Side-chain replacements in a nanobody directed at a Mesomycoplasma Smr/MutS family protein

The target was an Smr/MutS family protein from Mesomycoplasma: MNNNWDRKYTIDLHGQNSDDAIIKLSNALFSFSNNENLDELEIIVGKGTGVLKIFIRDFLEKEGHFFIETEERDSFIVLKNNLKW

The starting nanobody, numbered sequentially like the target, was: QVQLVESGGGLVQTGDSLRLSCAASGRTSSLKVMGWFRQAPGKERELVAAIVWSNGSTYYADFAKGRFTISRDNAKNMLYLRMSSLKPEDTAVYYCAAQERAGSANRPERYDYWGQGTQVTVSS

Predicted starting complex, target first:
């Protein structure tokens, strides 16, 4: 088993447009859900105008993910849950 | 519709422990996430801890890690927050809250149901 640092996967979407961001996010979410050694997926969006942040939040909520929004790192942290129930 | 009622608040001293309870009633089978928030005077409401109702997965704010424990009893529709090593900065009104669909755990506006709050005061 990896140590606690290795149980977190991080992707950085800052500066990307929504189309490119969603492709990268979807791939990351798929990998995250299929890797039992990961507990958290962090998605860095940056401050910017806030457009990307709103878009990613809406996407995560429509998909039913359980997540935290951080101000310190301008990111989302997705946590594992049983979405299929 | 769901009703949430908190209890267990009070005045305690620094270093004490306290357990908050939240009784959920109504259509509780629709709930996906429950959590505890707190709000000190002049501050914004902030997440303390959240729990995924179906599998018990938890999240804790940094200030709560190692001191607070969120737990649930699905059979009794109860949510608990055990607080230990209490400090004056933990003084706040504590709220129980619930989401029907999972989403942002630390955005108060994402929670569909709220209790009335219970005051916790920690003296130095």
């Amino acid at each position: 088993m990896n140590n606690n640092w290795d149980r977190k996967y991080t992707i950085d979407l800052h500066g990307q447009n929504s189309d490119d961001a969603i492709i990268k996010l979807s791939n990351a979410l798929f990998s995250f859900s299929n890797n039992e050694n990961l507990d958290e997926l962090e998605i860095i969006v940056g401050k910017g105008t806030g457009v990307l942040k709103i878009f990613i939040r809406d996407f995560l909520e429509k998909e039913g993910h359980f997540f935290i929004e951080t101000e310190e790192r301008d990111s989302f942290i997705v946590l594992k849950n049983n979405l299929k129930w | 519709q769901v009703q949430l009622v908190e209890s267990g608040g009070g005045l305690v001293q620094t270093g004490d422990s306290l357990r908050l309870s939240c009784a959920a009633s109504g259509r509780t089978s629709s709930l996906k996430v429950m959590g505890w928030f707190r709000q000190a005077p002049g501050k914004e409401r902030e997440l303390v801890a959240a729990i995924v109702w179906s599998n018990g997965s938890t999240y804790y704010a940094d200030f709560a890690k190692g001191r607070f424990t969120i737990s649930r009893d699905n059979a009794k529709n109860m949510l608990y927050l055990r607080m230990s090593s209490l400090k004056p900065e933990d003084t706040a009104v504590y709220y129980c809250a619930a989401q029907e669909r999972a989403g942002s755990a630390n955005r108060p506006e994402r929670y569909d149901y709220w209790g009335q709050g219970t005051q916790v005061t920690v003296s130095s």

All structures and binding outcomes described here were predicted by computation, and none was measured.

The first candidate carried S104N in CDR3, where the serine lay against target Phe67 and Glu69 and hydrogen-bonded to the latter. The variant was predicted to bind more weakly than the starting design, which remained the template, the best design so far. Asn104 kept the Phe67 contact and made a backbone hydrogen bond to target Glu61, but no longer engaged Glu69. Binder Ala50 and Arg107 also lost their packing against target Phe66 and Glu69, respectively. The short hydroxyl side chain probably fitted beside Glu69 better than the longer amide.

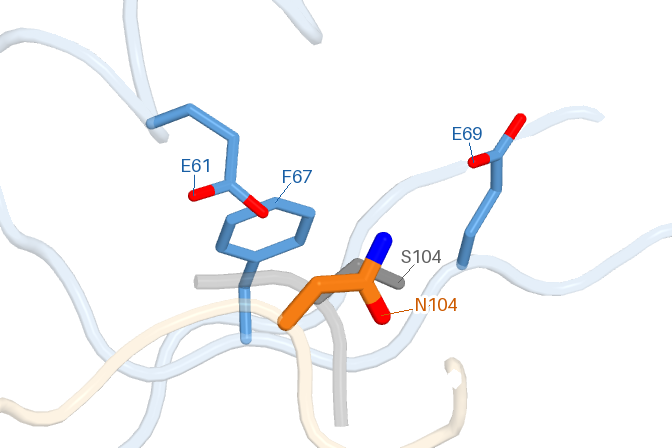
S104N is shown with the old side chain in gray, the new one in orange, and target Glu61, Phe67 and Glu69 in blue. Throughout, dashed lines are the polar contacts of just the one model drawn; a bond that most other predictions lack is treated as absent in the text.

V52A shortened a CDR2 valine that touched target Phe66 and Asn81. Against the template, predicted binding was stronger, and the replacement was carried forward. Ala52 touched only Phe66, and binder Ser57 now reached that ring as well. Removing the valine's branches may have let CDR2 settle more closely around the phenylalanine.

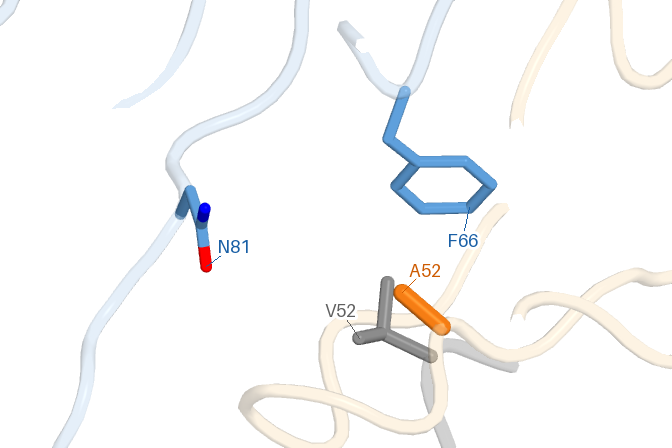
V52A is shown with target Phe66 and Asn81.

G103Y placed an aromatic ring in CDR3, where the template's glycine only grazed target Glu61, His65 and Phe67. The replacement yielded a looser predicted binder and was dropped. Tyr103 rested against Glu61, but this contact apparently did not repay the cost of fitting a rigid ring where glycine had left the backbone free.

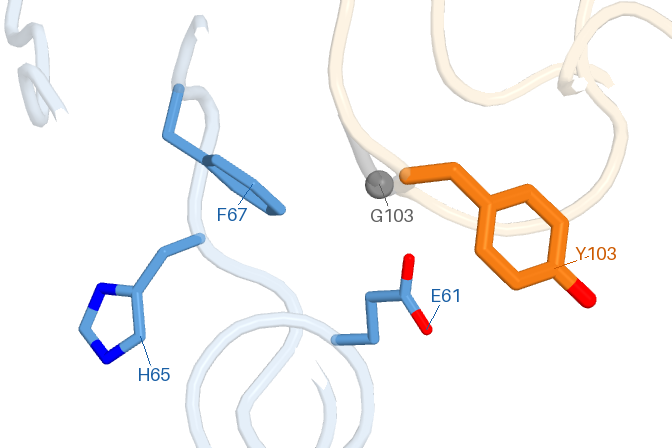
G103Y is shown with target Glu61, His65 and Phe67.

G56F changed a CDR2 glycine that had no persistent contact with the target. Computed binding came out about equal to that of the template, which was retained. Phe56 found no lasting partner either, suggesting that added hydrophobic surface offered little when it was not buried against the target.

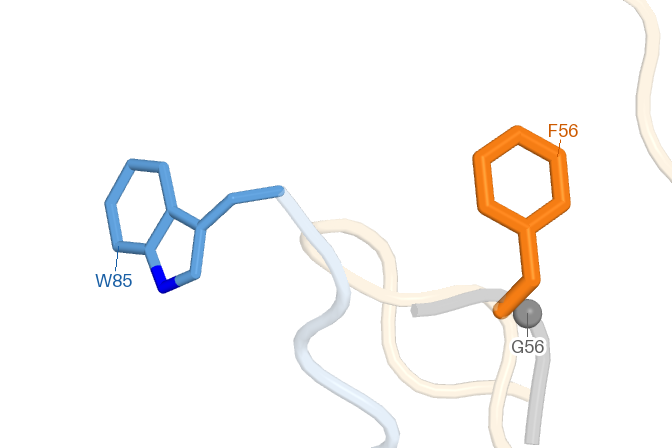
G56F is shown with target Trp85.

Y59M exchanged the CDR2 tyrosine lying against target Ile68 and Leu79 for a flexible thioether side chain. The variant was expected to bind more weakly than the template, so tyrosine stayed. Met59 reached target Phe66 and Phe67 in addition to both original partners. Its wider reach was probably a poor substitute for a flat ring, which can cover aliphatic side chains with less loss of conformational freedom.

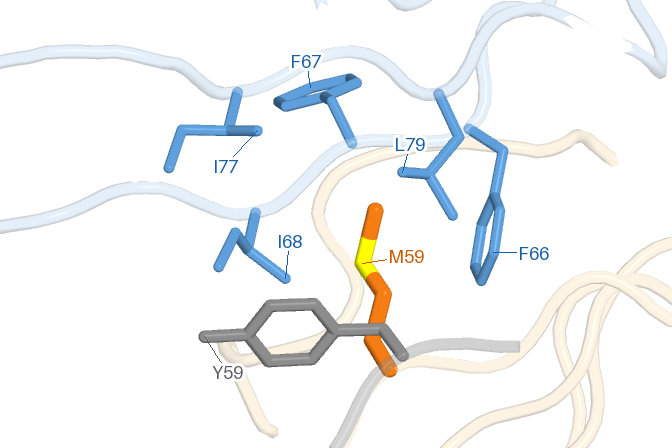
Y59M is shown with target Phe66, Phe67, Ile68, Ile77 and Leu79.

G103R put a long, positively charged side chain on the CDR3 glycine that skimmed target Glu61, His65 and Phe67. The predicted verdict was unchanged binding, and glycine was kept. Arg103 leaned on Glu61 without forming a salt bridge. Since tyrosine had touched the same residue and fared worse, arginine's flexibility or complementary charge may have offset the cost of a side chain here.

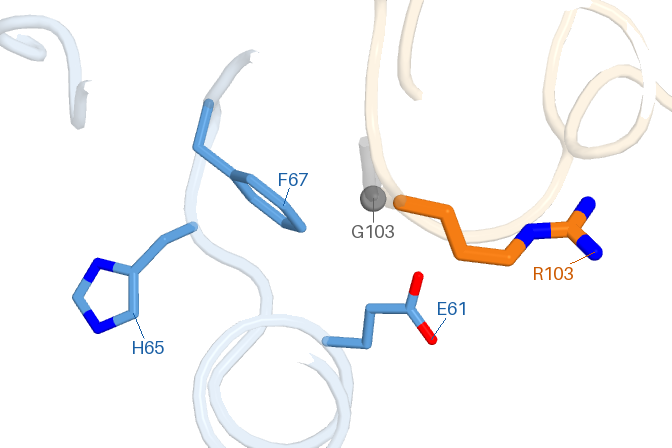
G103R is shown with target Glu61, His65 and Phe67.

R110H altered a CDR3 arginine that lay against target Glu61 and formed a salt bridge with it. Variant and template were predicted to bind about equally, and the template stood. His110 made only glancing contact with target Arg57, Glu61 and Glu69. Binder Asn55 also lost its contact with target Asn81, and binder Ser57 its hydrogen bond to the backbone of target Lys80. The salt bridge thus seemed to contribute little, as is common for ion pairs that compete with water.

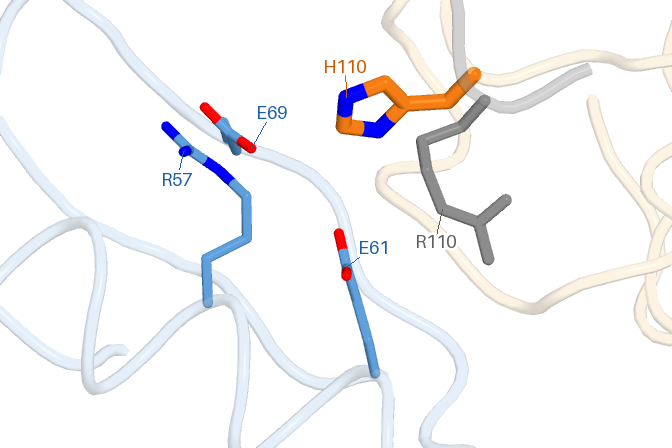
R110H is shown with target Arg57, Glu61 and Glu69.

G103V introduced a branched side chain at the glycine bordering target Glu61, His65 and Phe67. Relative to the template, modelled binding was far weaker, and the candidate was set aside. Val103 touched Glu61 just as arginine had, so the contacts did not explain the difference. Valine branches directly beside the backbone and may have hindered a conformation that CDR3 needed.

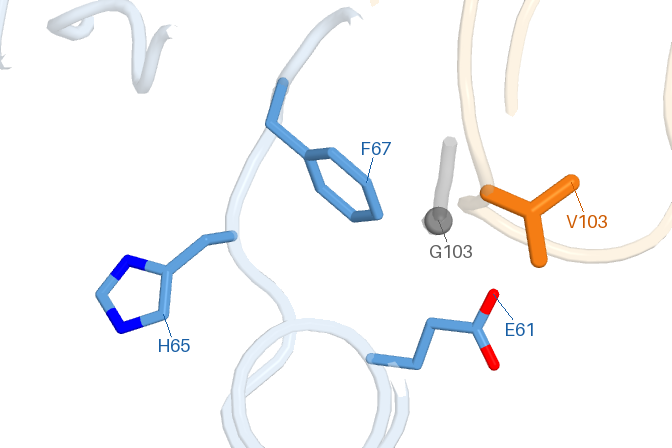
G103V is shown with target Glu61, His65 and Phe67.

A102T enlarged the neighbouring CDR3 alanine, which sat against Gly64 in a target loop. This yielded a tighter predicted binder, which became the template and now carried V52A+A102T. Thr102 still contacted Gly64, and no new partner accounted for the gain. The larger side chain may simply have fitted better against the surface that the target glycine left open.

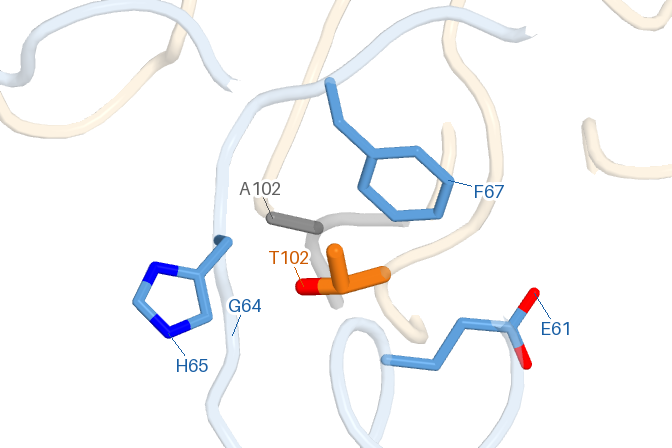
A102T is shown with target Glu61, Gly64, His65 and Phe67.

K32Q removed a positive charge from a CDR1 position with no sustained target contact. Predicted binding came out level with the template, and lysine was retained. Gln32 likewise stayed clear of the target. Binder Thr102, Asn106 and Arg107 gained packing against target Phe66, Glu69 and Arg57, respectively, and binder Arg110 was no longer near the like charge of Arg57, but these shifts brought no evident benefit.

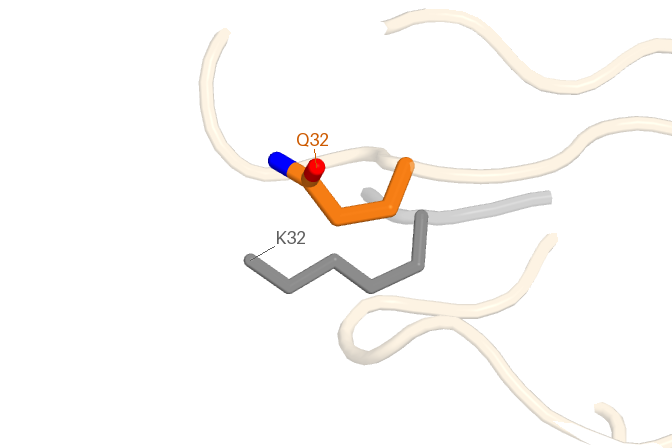
K32Q is shown alone, with no target residue near enough to be drawn.

R107A truncated a CDR3 arginine that lay against target Glu69 and formed salt bridges with it and with Glu71. The variant was expected to bind about as tightly as the template and was not adopted. Ala107 had no stable contact with the target. As at position 110, the attraction may have been largely cancelled by the cost of desolvating and ordering a long charged side chain.

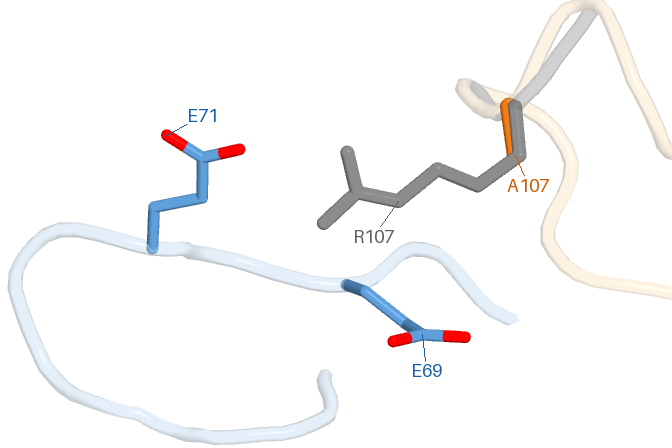
R107A is shown with target Glu69 and Glu71.

A50V added bulk to a CDR2 alanine in contact with target Phe66. The computed verdict was reduced binding relative to the template, so alanine remained. Val50 still touched Phe66, while binder Ser104 gained a backbone hydrogen bond to target Glu61 and binder Arg110 left the vicinity of target Arg57. Neither shift looked harmful. Taken with V52A, the result suggested that valine crowded a ring that alanine accommodated.

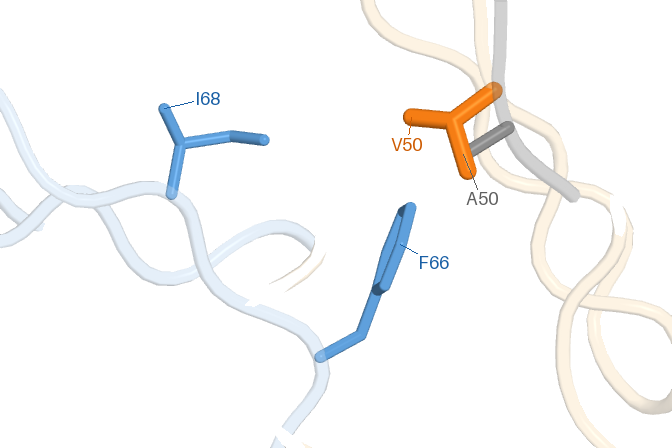
A50V is shown with target Phe66 and Ile68.

R110D reversed the charge of the CDR3 arginine that paired with target Glu61 and lay near the positive target Arg57. The variant and the template were modelled as binding about the same, and arginine was kept. Asp110 lost the salt bridge and sat near the like charges of target Glu61 and Glu69. Tolerance of both histidine and aspartate implied that charge mattered little at this position.

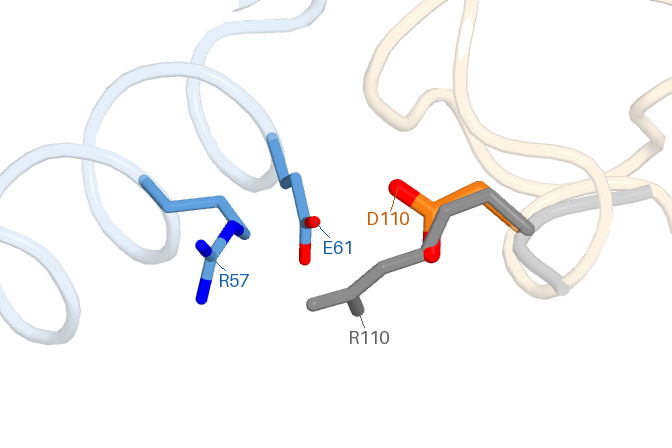
R110D is shown with target Arg57 and Glu61.

G103W put the largest side chain on the CDR3 glycine, which in this template brushed target Glu61 and Phe67. It yielded a far looser predicted binder and was discarded. Despite its size, Trp103 made only marginal contact with Phe67. The rigid indole probably could not be housed without disturbing the way the loop met the target.

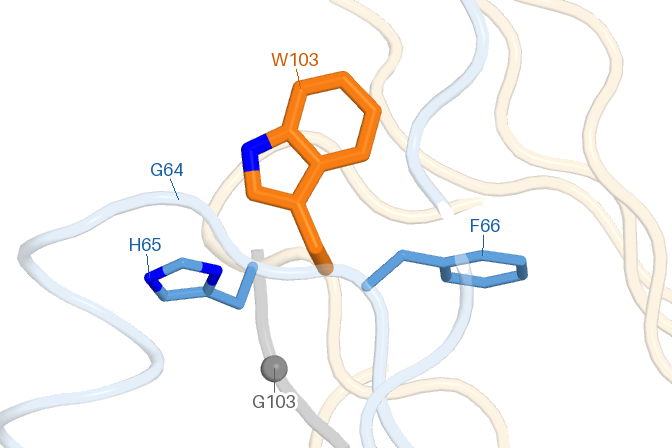
G103W is shown with target Gly64, His65 and Phe66, with the old binder superposed on the new pose.

S57A removed the hydroxyl from a CDR2 serine that touched target Phe66 and hydrogen-bonded to the backbone of target Lys80. Predicted binding came out stronger than for the template, and the replacement was carried forward. Ala57 nestled against target Phe66, Lys80 and Asn81. Binder Arg107 lost its packing against target Glu69, and binder Arg110 was no longer close to target Arg57. A small nonpolar group probably suited the edge of Phe66 better than a hydroxyl, whose hydrogen bond may not have repaid the loss of its surrounding water.

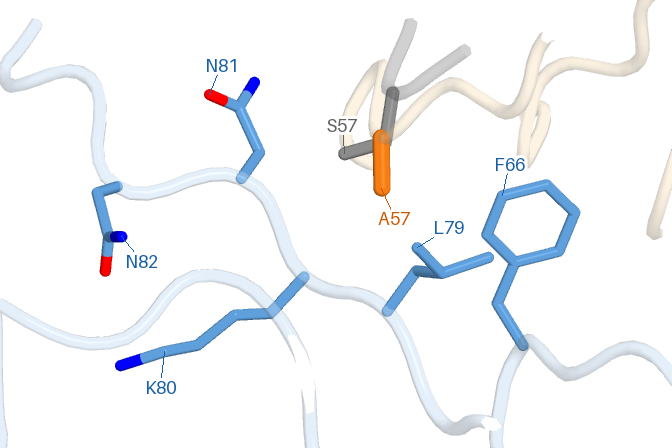
S57A is shown with target Phe66, Leu79, Lys80, Asn81 and Asn82.

G103I placed isoleucine at the CDR3 glycine that lightly touched target Glu61 and Phe67. The variant was expected to bind more weakly than the template and was not kept. Ile103 lay against Glu61, and binder Thr102 gained a contact with target His65. As with valine, branching beside the backbone may have strained the loop, although the predicted loss was less severe.

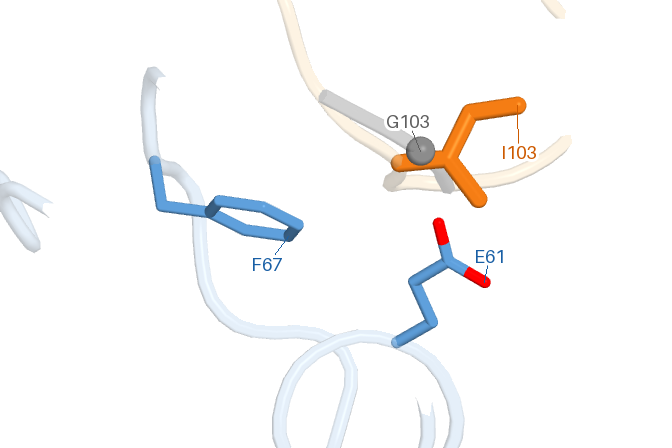
G103I is shown with target Glu61 and Phe67.

The best design overall carried V52A+S57A+A102T. It was predicted to bind far better than the starting nanobody, and its interface was modelled with confidence. Its sequence was: QVQLVESGGGLVQTGDSLRLSCAASGRTSSLKVMGWFRQAPGKERELVAAIAWSNGATYYADFAKGRFTISRDNAKNMLYLRMSSLKPEDTAVYYCAAQERTGSANRPERYDYWGQGTQVTVSS

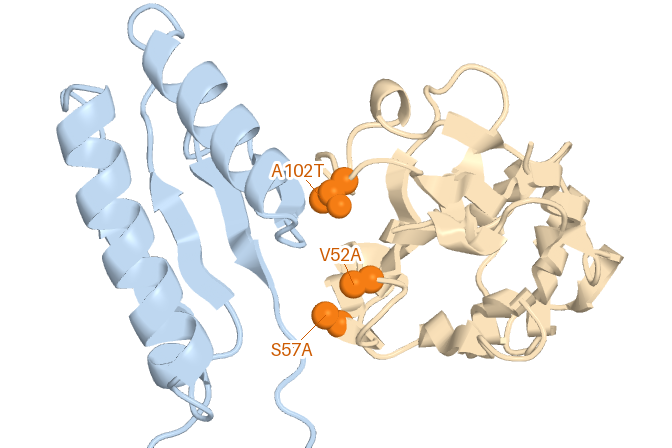
The whole final complex is shown with the target in pale blue, the binder in pale orange, and the side chains of V52A+S57A+A102T as orange spheres.

Taken together, the predictions favored a binder that surrounded target Phe66 with small nonpolar side chains. Alanine was preferred to valine at binder positions 50 and 52 and to serine at 57, while the untested Val33 also touched the ring. Tyrosine was preferred to methionine at 59, where it covered target Phe66, Ile68 and Leu79. In CDR3, the predictions favored threonine at 102 against target Gly64, glycine at 103 with arginine tolerated, and serine at 104 bonded to target Glu69. Binder Ala105 and Asn106, which were never varied, hydrogen-bonded to the backbone of the target strand at Phe67 and Glu69.

The changes to avoid, on these predictions, were added bulk at binder positions 50 and 52, aromatic or β-branched residues at 103, and asparagine at 104. The salt bridges from Arg107 and Arg110 each appeared dispensable, and the replacements at the noncontacting positions 32 and 56 gained nothing. Close fit around target Phe66 and the adjoining strand seemed to count for more than added size or charge pairing.